# Nanobody contacts on the CggR DNA-binding domain

A proline sits on the loop between two short strands of this target, exposed and rigid, and the nanobody studied here closes around it. The target is the CggR N-terminal DNA-binding domain-containing protein. Every structure and every outcome below is computed; nothing has been measured in a laboratory.

Target sequence: MTENRDPVGSLSEDVELLERHISILKTVRENQPVGLIRLSEMTGIPKHRVRYSLKLLEQQGIIHATPDGATVTDRYDGFMNEISRYIDDLAGKIEELRKLL

Starting nanobody: QVQLVESGGRLVQTGGSLRLSCAASGDLSDIDAMGWFRQAPGKEREFVAAIFVISGNTYYADSVAGRFTISRDNAKNTVALQMNSLKPEDTAIYYCAAGEDLDLKENANYWGQGTQVTVSS

Here is the predicted structure of the unmutated complex.
């Protein structure tokens, strides 16, 4: 078992990654415009992980990069609602999985 | 480590045009923004223009908007500044800069040595 295809091992990592994205995104919303260094300091998340999240969020159009730092876009509220729905669906699927045990 | 080398600075007449180029080398994987700053004698270095690596969006200082155009060639890792309708006030040393932080104005990490632009009457 040397890859992310371990049948048991990757779900927790994906949830942790999502948690970091949400934390960073909310911090941008509250402190915009804000750069990488300040975000790392405020969240306690290492700079390389903050950079990864910001790049993904920018690619999705959720944040906007400016010379003064990151800001959220008008897609922020919709994206947060999408995440909320996905988490609810995932919780339901996890409960079904528990019943198989 | 990133290295930046500017070129293209020279003497031009008022109303003229000039294109600056900046060659970037080294490990560019963490660079989020690139841009140009300038410093006139006796003044602080000031922001001129920026381009963001992922979005390709560009930003300009008010003093150069409409006259200057920043562009980036990803294949050659170069950033250019096309300067049109030059004025004596544009006389300065122009510096290429790159940042690992989106906040390029305060947190640019890498700087070139500068290229002199002089605009005569």
């Amino acid at each position: 078992m040397t890859e992310n295809r371990d049948p048991v091992g990757s779900l927790s990592e994906d949830v942790e990654l999502l948690e970091r994205h949400i934390s960073i995104l909310k911090t941008v919303r509250e402190n915009q415009p804000v750069g990488l260094i300040r975000l790392s300091e405020m969240t306690g998340i290492p700079k390389h992980r903050v950079r990864y999240s910001l790049k993904l969020l920018e690619q999705q159009g959720i944040i906007h990069a400016t010379p003064d730092g990151a800001t959220v876009t008008d897609r922020y509220d919709g994206f947060m609602n999408e995440i909320s729905r996905y988490i609810d669906d995932l919780a339901g699927k996890i409960e079904e999985l528990r019943k198989l045990l | 480590q990133v290295q930046l080398v500017e070129s293209g600075g020279r003497l031009v007449q008022t109303g003229g045009s000039l294109r600056l180029s900046c060659a970037a080398s080294g490990d560019l994987s963490d660079i989020d923004a690139m841009g140009w700053f300038r410093q006139a004698p006796g003044k602080e270095r000031e922001f001129v223009a920026a381009i963001f690596v992922i979005s390709g969006n560009t930003y300009y200082a008010d003093s150069v908007a409409g006259r200057f155009t920043i562009s980036r060639d990803n294949a050659k890792n170069t950033v250019a500044l096309q300067m049109n309708s030059l004025k004596p006030e544009d006389t300065a040393i122009y510096y290429c800069a790159a940042g690992e932080d989106l906040d390029l104005k305060e947190n640019a990490n890498y700087w070139g040595q500068g290229t002199q632009v002089t605009v005569s009457s």

## The proline loop and the neighbouring helices

The proline is target P67, flanked by T66, D68 and G69, with H64, A65 and A70 on the adjoining strands. Beside this loop lie helices that present L36, I37, K47, R51, L54, K55 and E58. The site therefore offers a small nonpolar knob, a basic patch and a few isolated acids.

The starting nanobody covers both parts. In CDR1, D32 forms salt bridges with target R51 and K55. In CDR2, F52 and Y59 cover the loop while I54 touches K55. In CDR3, D101 reaches L36 and I37, L102 lies against A65, G69 and A70, and L104 and K105 pair with P67 through their backbones. This is the first template. Each candidate mutates the current template, and replaces it only if predicted to be better.

## CDR2 over the loop

The first candidate is F52A, in the middle of CDR2. It underperforms the template in silico. F52 lies against target A65, T66 and P67; with A52 the model no longer places this contact confidently. Alanine is probably too small to cover the same nonpolar surface.

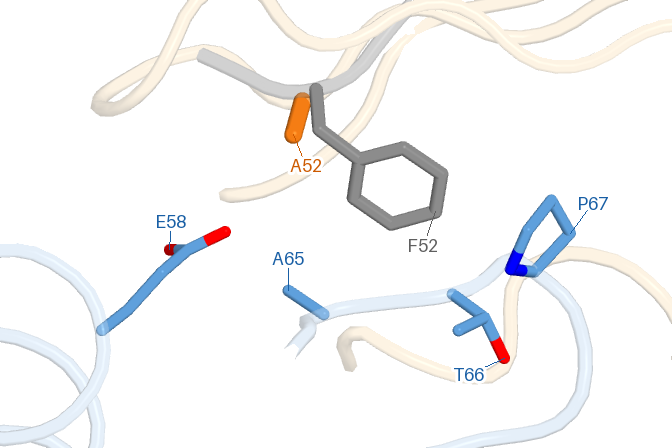
F52A: old side chain in gray, new one in orange, and target E58, A65, T66 and P67 in blue. Here and below, any dashes link polar atoms that lie close in one sampled model; the text follows the consensus of the predictions, so the two can differ.

The next candidate pairs I54V in CDR2 with L104A in CDR3. It is a poorer predicted binder, so the template stands. I54 touches target K55, and L104 shares backbone hydrogen bonds with P67; neither position is placed reliably afterwards. Both mutations trim a nonpolar side chain, which may cost coverage, but the pair cannot be separated.

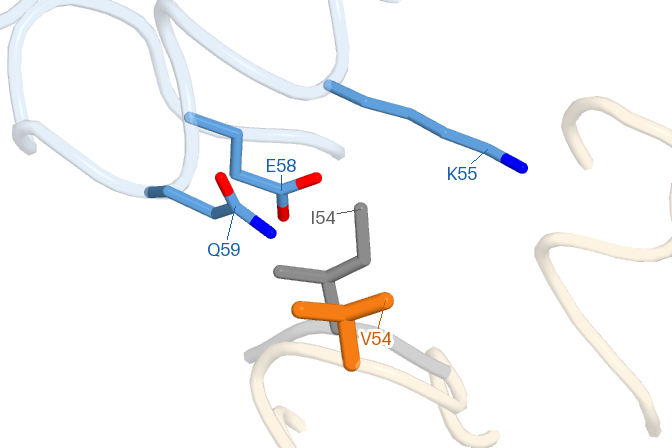
I54V laid onto the template's pose, with target K55, E58 and Q59.

F52Q/N107L changes CDR2 and the far end of CDR3 together. The pair is expected to reduce affinity. F52 covers A65, T66 and P67, and N107 touches target I37; both contacts become uncertain. Glutamine has length but brings a polar amide to a largely nonpolar patch, a plausible cost, though N107L may share the blame.

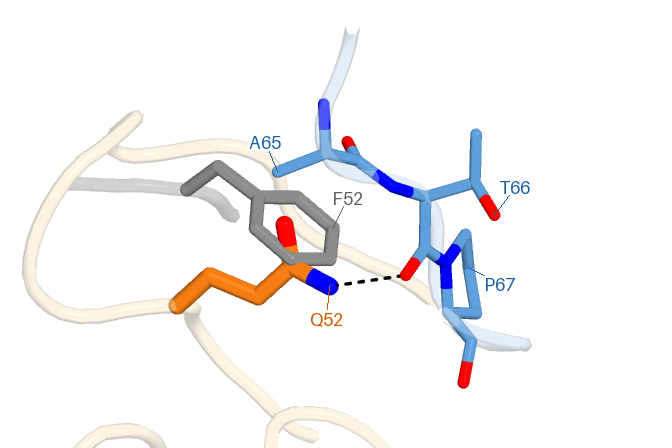
F52Q beside target A65, T66 and P67.

Y59L, at the end of CDR2, is tested alone. It is predicted to destabilize the complex. The side chain of Y59 hydrogen-bonds to the backbone of target A65 and its ring rests on T66 and P67. Leucine is nonpolar but has no hydroxyl and no aromatic ring, so it likely cannot replace both roles, and its own placement is unclear.

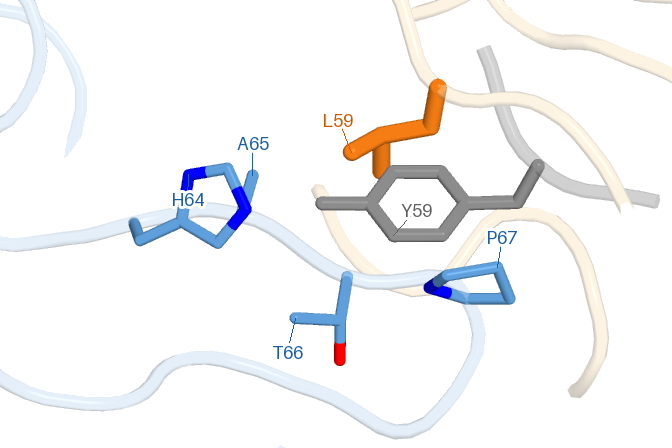
Y59L beside target H64, A65, T66 and P67.

F52N returns to the centre of CDR2. This candidate, too, is a poorer predicted binder than the template. The phenylalanine's contacts with A65, T66 and P67 give way to a side chain the model cannot settle. Asparagine is both short and polar, a poor match, it seems, for the proline and its neighbours.

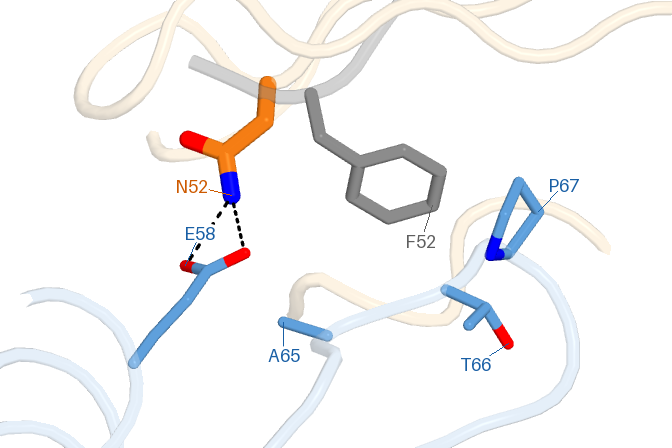
F52N with target E58, A65, T66 and P67.

## CDR1 and CDR2 between helix and loop

D32G/S55D removes an acid from CDR1 and adds one to CDR2. The complex is predicted to be less stable. D32 holds salt bridges with target R51 and K55, which glycine cannot form, while S55 only grazes target E58, where a new aspartate would face a like charge. Either change could hurt, and neither is isolated.

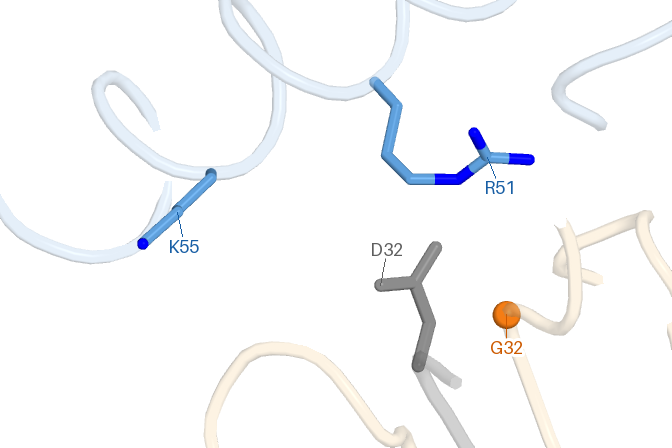
D32G beside target R51 and K55.

S29E/F52K adds an acid to CDR1 and a base to CDR2. In silico it falls short of the template. S29 lies at the margin of target K55, so glutamate there looks reasonable on charge, yet no dependable contact appears. Lysine at 52 puts a charge where F52 covered A65, T66 and P67, which may outweigh any benefit.

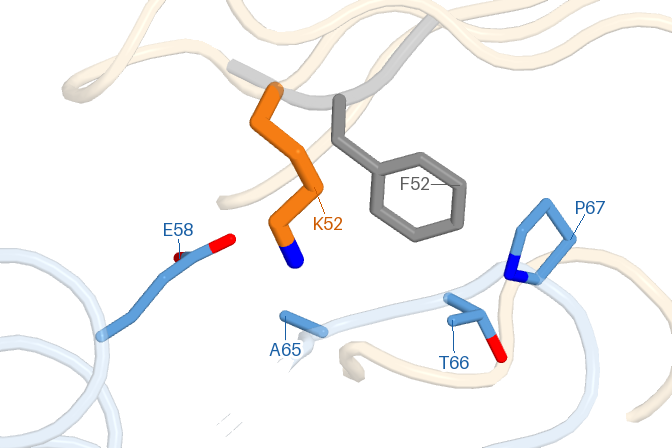
F52K with target E58, A65, T66 and P67.

F52M puts methionine at the same CDR2 position, with no other change. It strongly outperforms the template in silico and becomes the new template. M52 keeps all three contacts, with A65, T66 and P67. Elsewhere D30 gains a salt bridge with target R51, and D32 now also lies against L36 and R51, while F47, D103 and N107 lose contacts. Methionine is nonpolar and flexible, which may let it cover the loop without the bulk of a ring, but the contacts alone do not explain so large a gain.

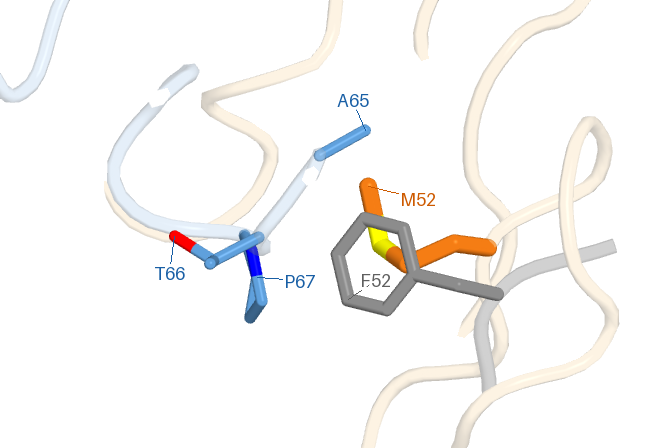
F52M beside target A65, T66 and P67.

## The CDR1 acid and its partners

D32E/L104Q is built on the M52 template. It is a far poorer predicted binder. D32 now touches target L36 and R51 and keeps a salt bridge with R51; L104 pairs with P67 through its backbone. Neither replacement is placed confidently. Glutamate keeps the charge but is longer, so a fit that depends on length is one possible reason; the polar glutamine is another.

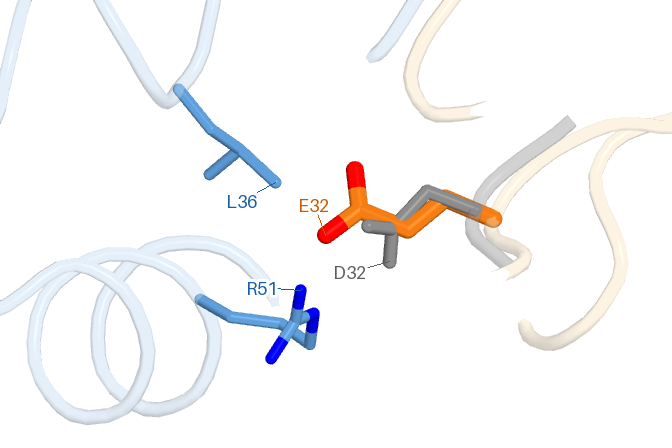
D32E laid onto the template's pose, with target L36 and R51.

D32H/I54A changes CDR1 and CDR2 at the helix. Its expected affinity is greatly reduced. Histidine lacks the fixed negative charge that D32 offers target R51, and alanine is smaller than the isoleucine that touches R51 and K55. Both losses fall on the same basic patch, and their shares are unknown.

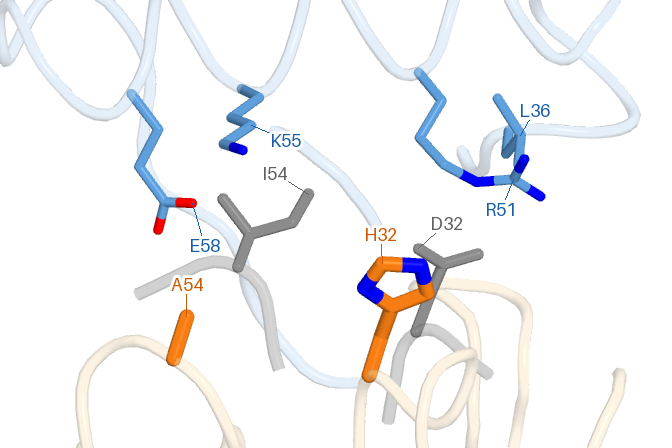
D32H and I54A with target L36, R51, K55 and E58.

A50V/Y59L alters two CDR2 residues near the loop. The model predicts a severe loss of stability. A50 touches target P67, and Y59 covers T66 and P67; both contacts become uncertain. Y59L was already unfavorable alone, on the earlier template, so loss of the aromatic ring probably contributes here, with the effect of A50V unresolved.

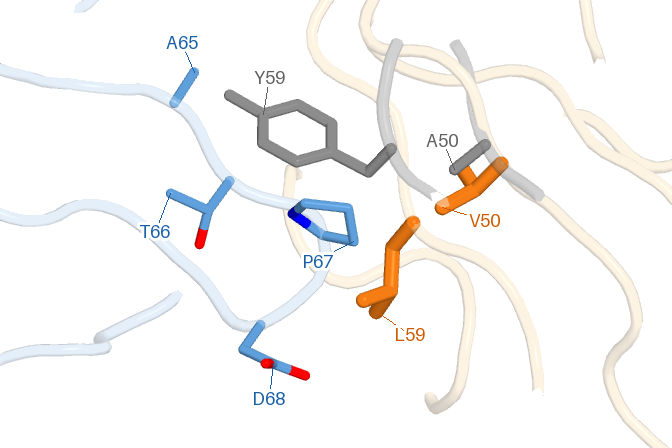
Y59L and A50V with target A65, T66, P67 and D68.

V53L/L104P joins a CDR2 change to one in CDR3. It greatly underperforms the template. V53 has no steady target contact, whereas L104 shares backbone hydrogen bonds with P67. Proline has no backbone N–H and is conformationally restricted, so it may disrupt that pairing, although V53L is not ruled out.

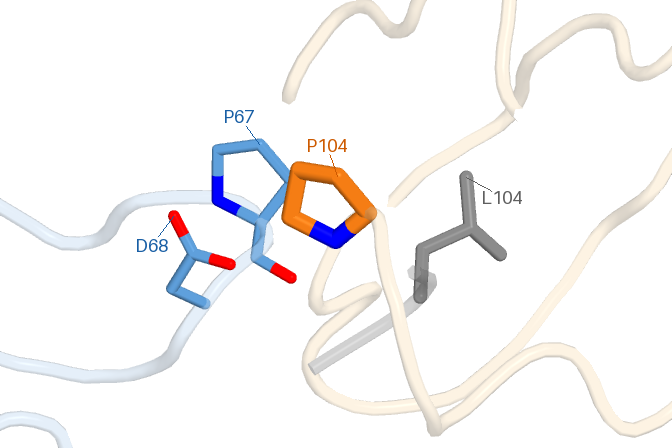
L104P laid onto the template's pose, with target P67 and D68.

## CDR3 along the strands

L102Y/K105Y places two tyrosines in CDR3. Predicted binding becomes much poorer. L102 lies against target L36, A65, G69 and A70, a nonpolar setting where tyrosine is bulkier. K105 forms a salt bridge with D68, which an uncharged tyrosine cannot replace. Both are plausible costs, and they arrive together.

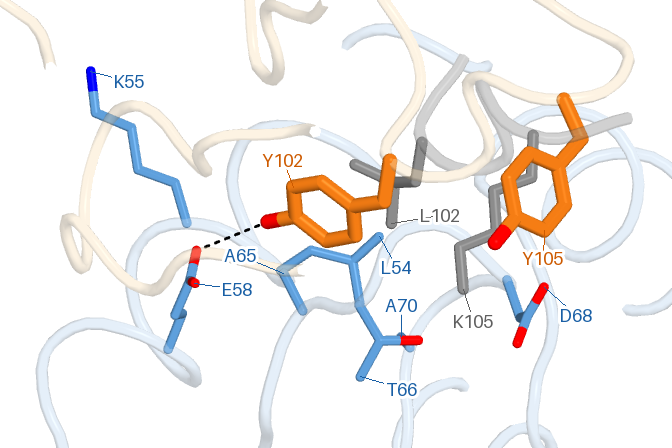
L102Y and K105Y with target L54, K55, E58, A65, T66, D68 and A70.

D103P is a lone mutation between those two positions. It is predicted to destabilize the complex greatly. D103 itself has only marginal contact with target P67, D68 and G69, so lost contacts explain little. Proline's restricted backbone may instead disturb the shape of CDR3.

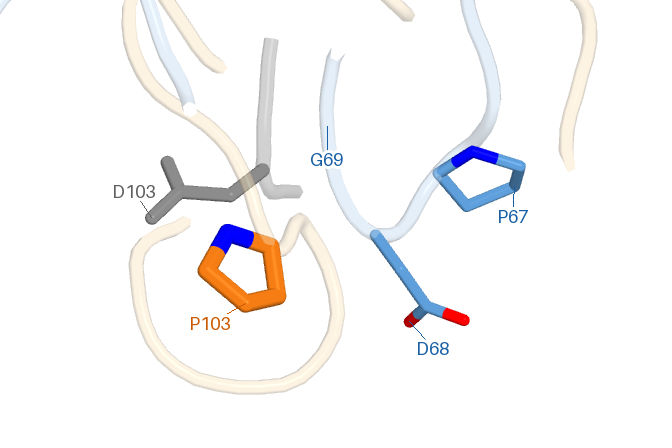
D103P beside target P67, D68 and G69.

## CDR2 beside the basic helix

I54L/N57K changes two CDR2 residues near the helix. The pair is expected to enhance affinity, and both mutations enter the new template. The binder's L54 still touches target R51 but gives up K55, and K57 sits near the edge of E58 and H64. D30 and D32 also lose contacts with R51. The contact changes do not account for the gain; a lysine near acidic E58 is a reasonable but unproven contributor.

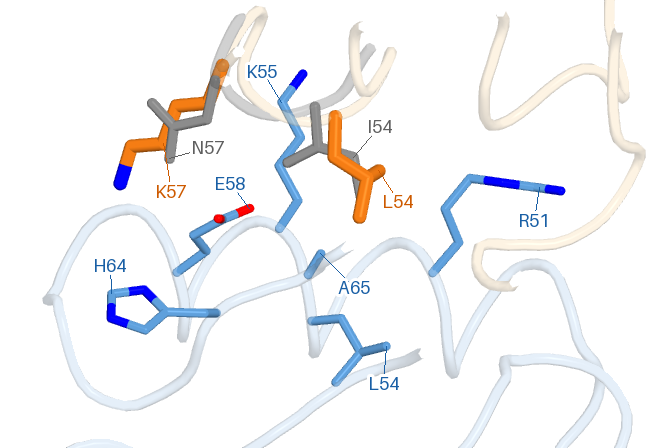
I54L and N57K with target R51, L54, K55, E58, H64 and A65.

Y59G/D101T strips one side chain from CDR2 and alters another in CDR3. This candidate is much worse in silico. Y59 covers T66 and P67, while the side chain of D101 hydrogen-bonds to the backbone of target L36 and I37 and also touches G35. Glycine leaves no side chain to cover the loop, and threonine lacks the aspartate's charge; either may matter.

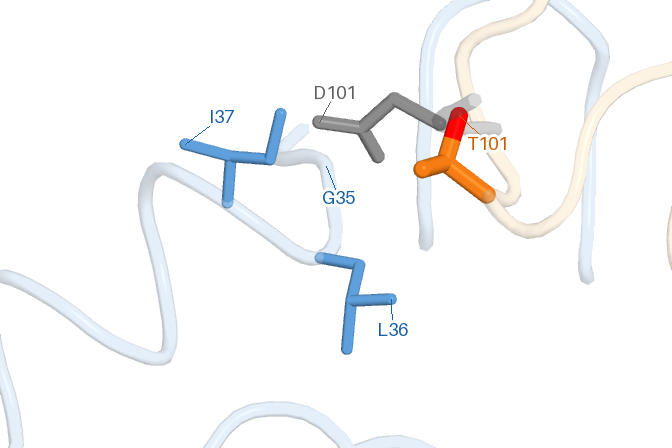
D101T beside target G35, L36 and I37.

## CDR3 between helix and loop

L102M/L104M replaces two CDR3 leucines with methionine. It is a far poorer predicted binder. M102 keeps A65, G69 and A70 but exchanges target L36 for target L54, and M104 only brushes P67, without the backbone hydrogen bonds. Methionine's greater flexibility may suit these positions less well, though the two changes remain entangled.

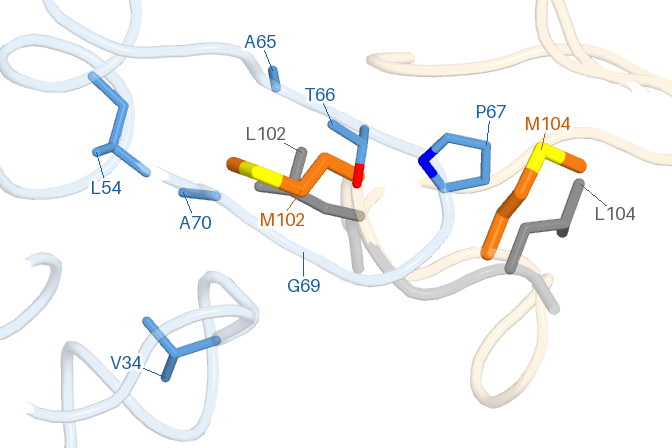
L102M and L104M with target V34, L54, A65, T66, P67, G69 and A70.

L102P tests the first of those positions alone. The predicted loss of affinity is large. Leucine's contacts with target L36, A65, G69 and A70 are no longer placed with confidence. Proline is more compact and more rigid, so both side-chain coverage and loop shape may suffer.

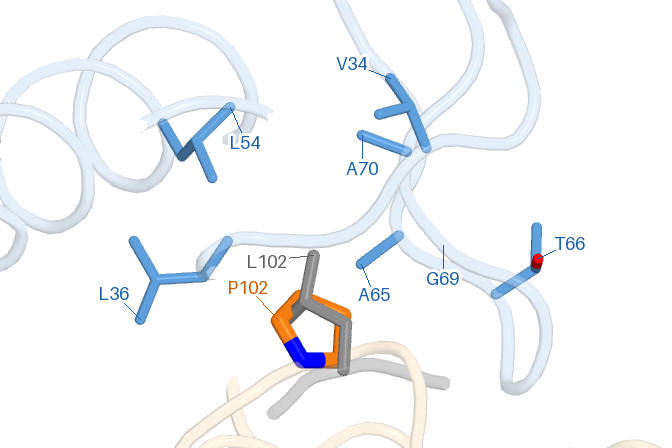
L102P with target V34, L36, L54, A65, T66, G69 and A70.

G99S/L104I changes two more CDR3 residues. It is a better predicted binder than the template, and both mutations are kept. Position 99 has no steady target contact before or after. I104 retains the backbone hydrogen bonds with P67 and adds side-chain contact with it. That extra nonpolar coverage may help, but G99S is not separated from it.

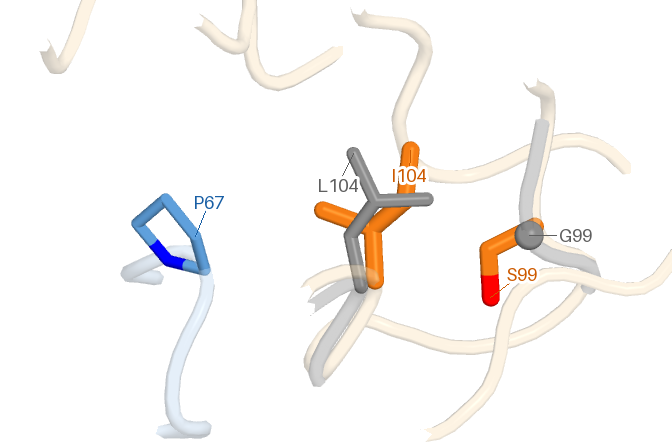
L104I and G99S, with target P67.

## The assembled interface

The G99S/L104I candidate is the overall best, carrying F52M, I54L, N57K, G99S and L104I. It is predicted to bind far better than the starting nanobody, through a confidently modelled interface. D30 and D32 form salt bridges with target R51, K57 with E58, and K105 with D68, while M52, Y59 and I104 surround P67.

Final nanobody: QVQLVESGGRLVQTGGSLRLSCAASGDLSDIDAMGWFRQAPGKEREFVAAIMVLSGKTYYADSVAGRFTISRDNAKNTVALQMNSLKPEDTAIYYCAASEDLDIKENANYWGQGTQVTVSS

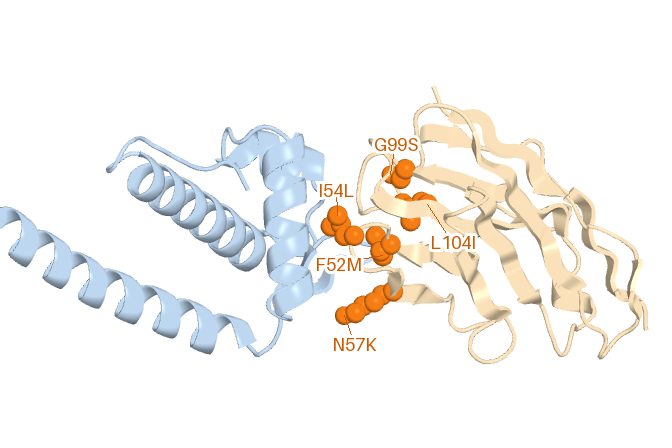
The whole final complex, target pale blue and binder pale orange, with side chains that differ from the start as orange spheres.

## What this target wants from a binder

The predictions favor a nonpolar cover over target P67 and its neighbours. Position 52 carries the clearest lesson: methionine is preferred to phenylalanine, and alanine and asparagine fail alone, as glutamine and lysine do in pairs. Position 59 favors tyrosine; leucine is worse even by itself. At 104, isoleucine is the best-supported choice, while alanine, glutamine, proline and methionine all appear in weaker candidates, always with a second mutation.

Beside the basic helix, an aspartate at 32 is favored for target R51. Glycine, glutamate and histidine all accompany losses, though never alone. Leucine at 54 with lysine at 57 is favored as a pair.

In CDR3, leucine at 102 suits the nonpolar strand surface, and proline should be avoided at 102 and 103. Keeping D101 for the backbone of L36 and I37, and K105 for D68, is sensible, but each was tested only alongside another change.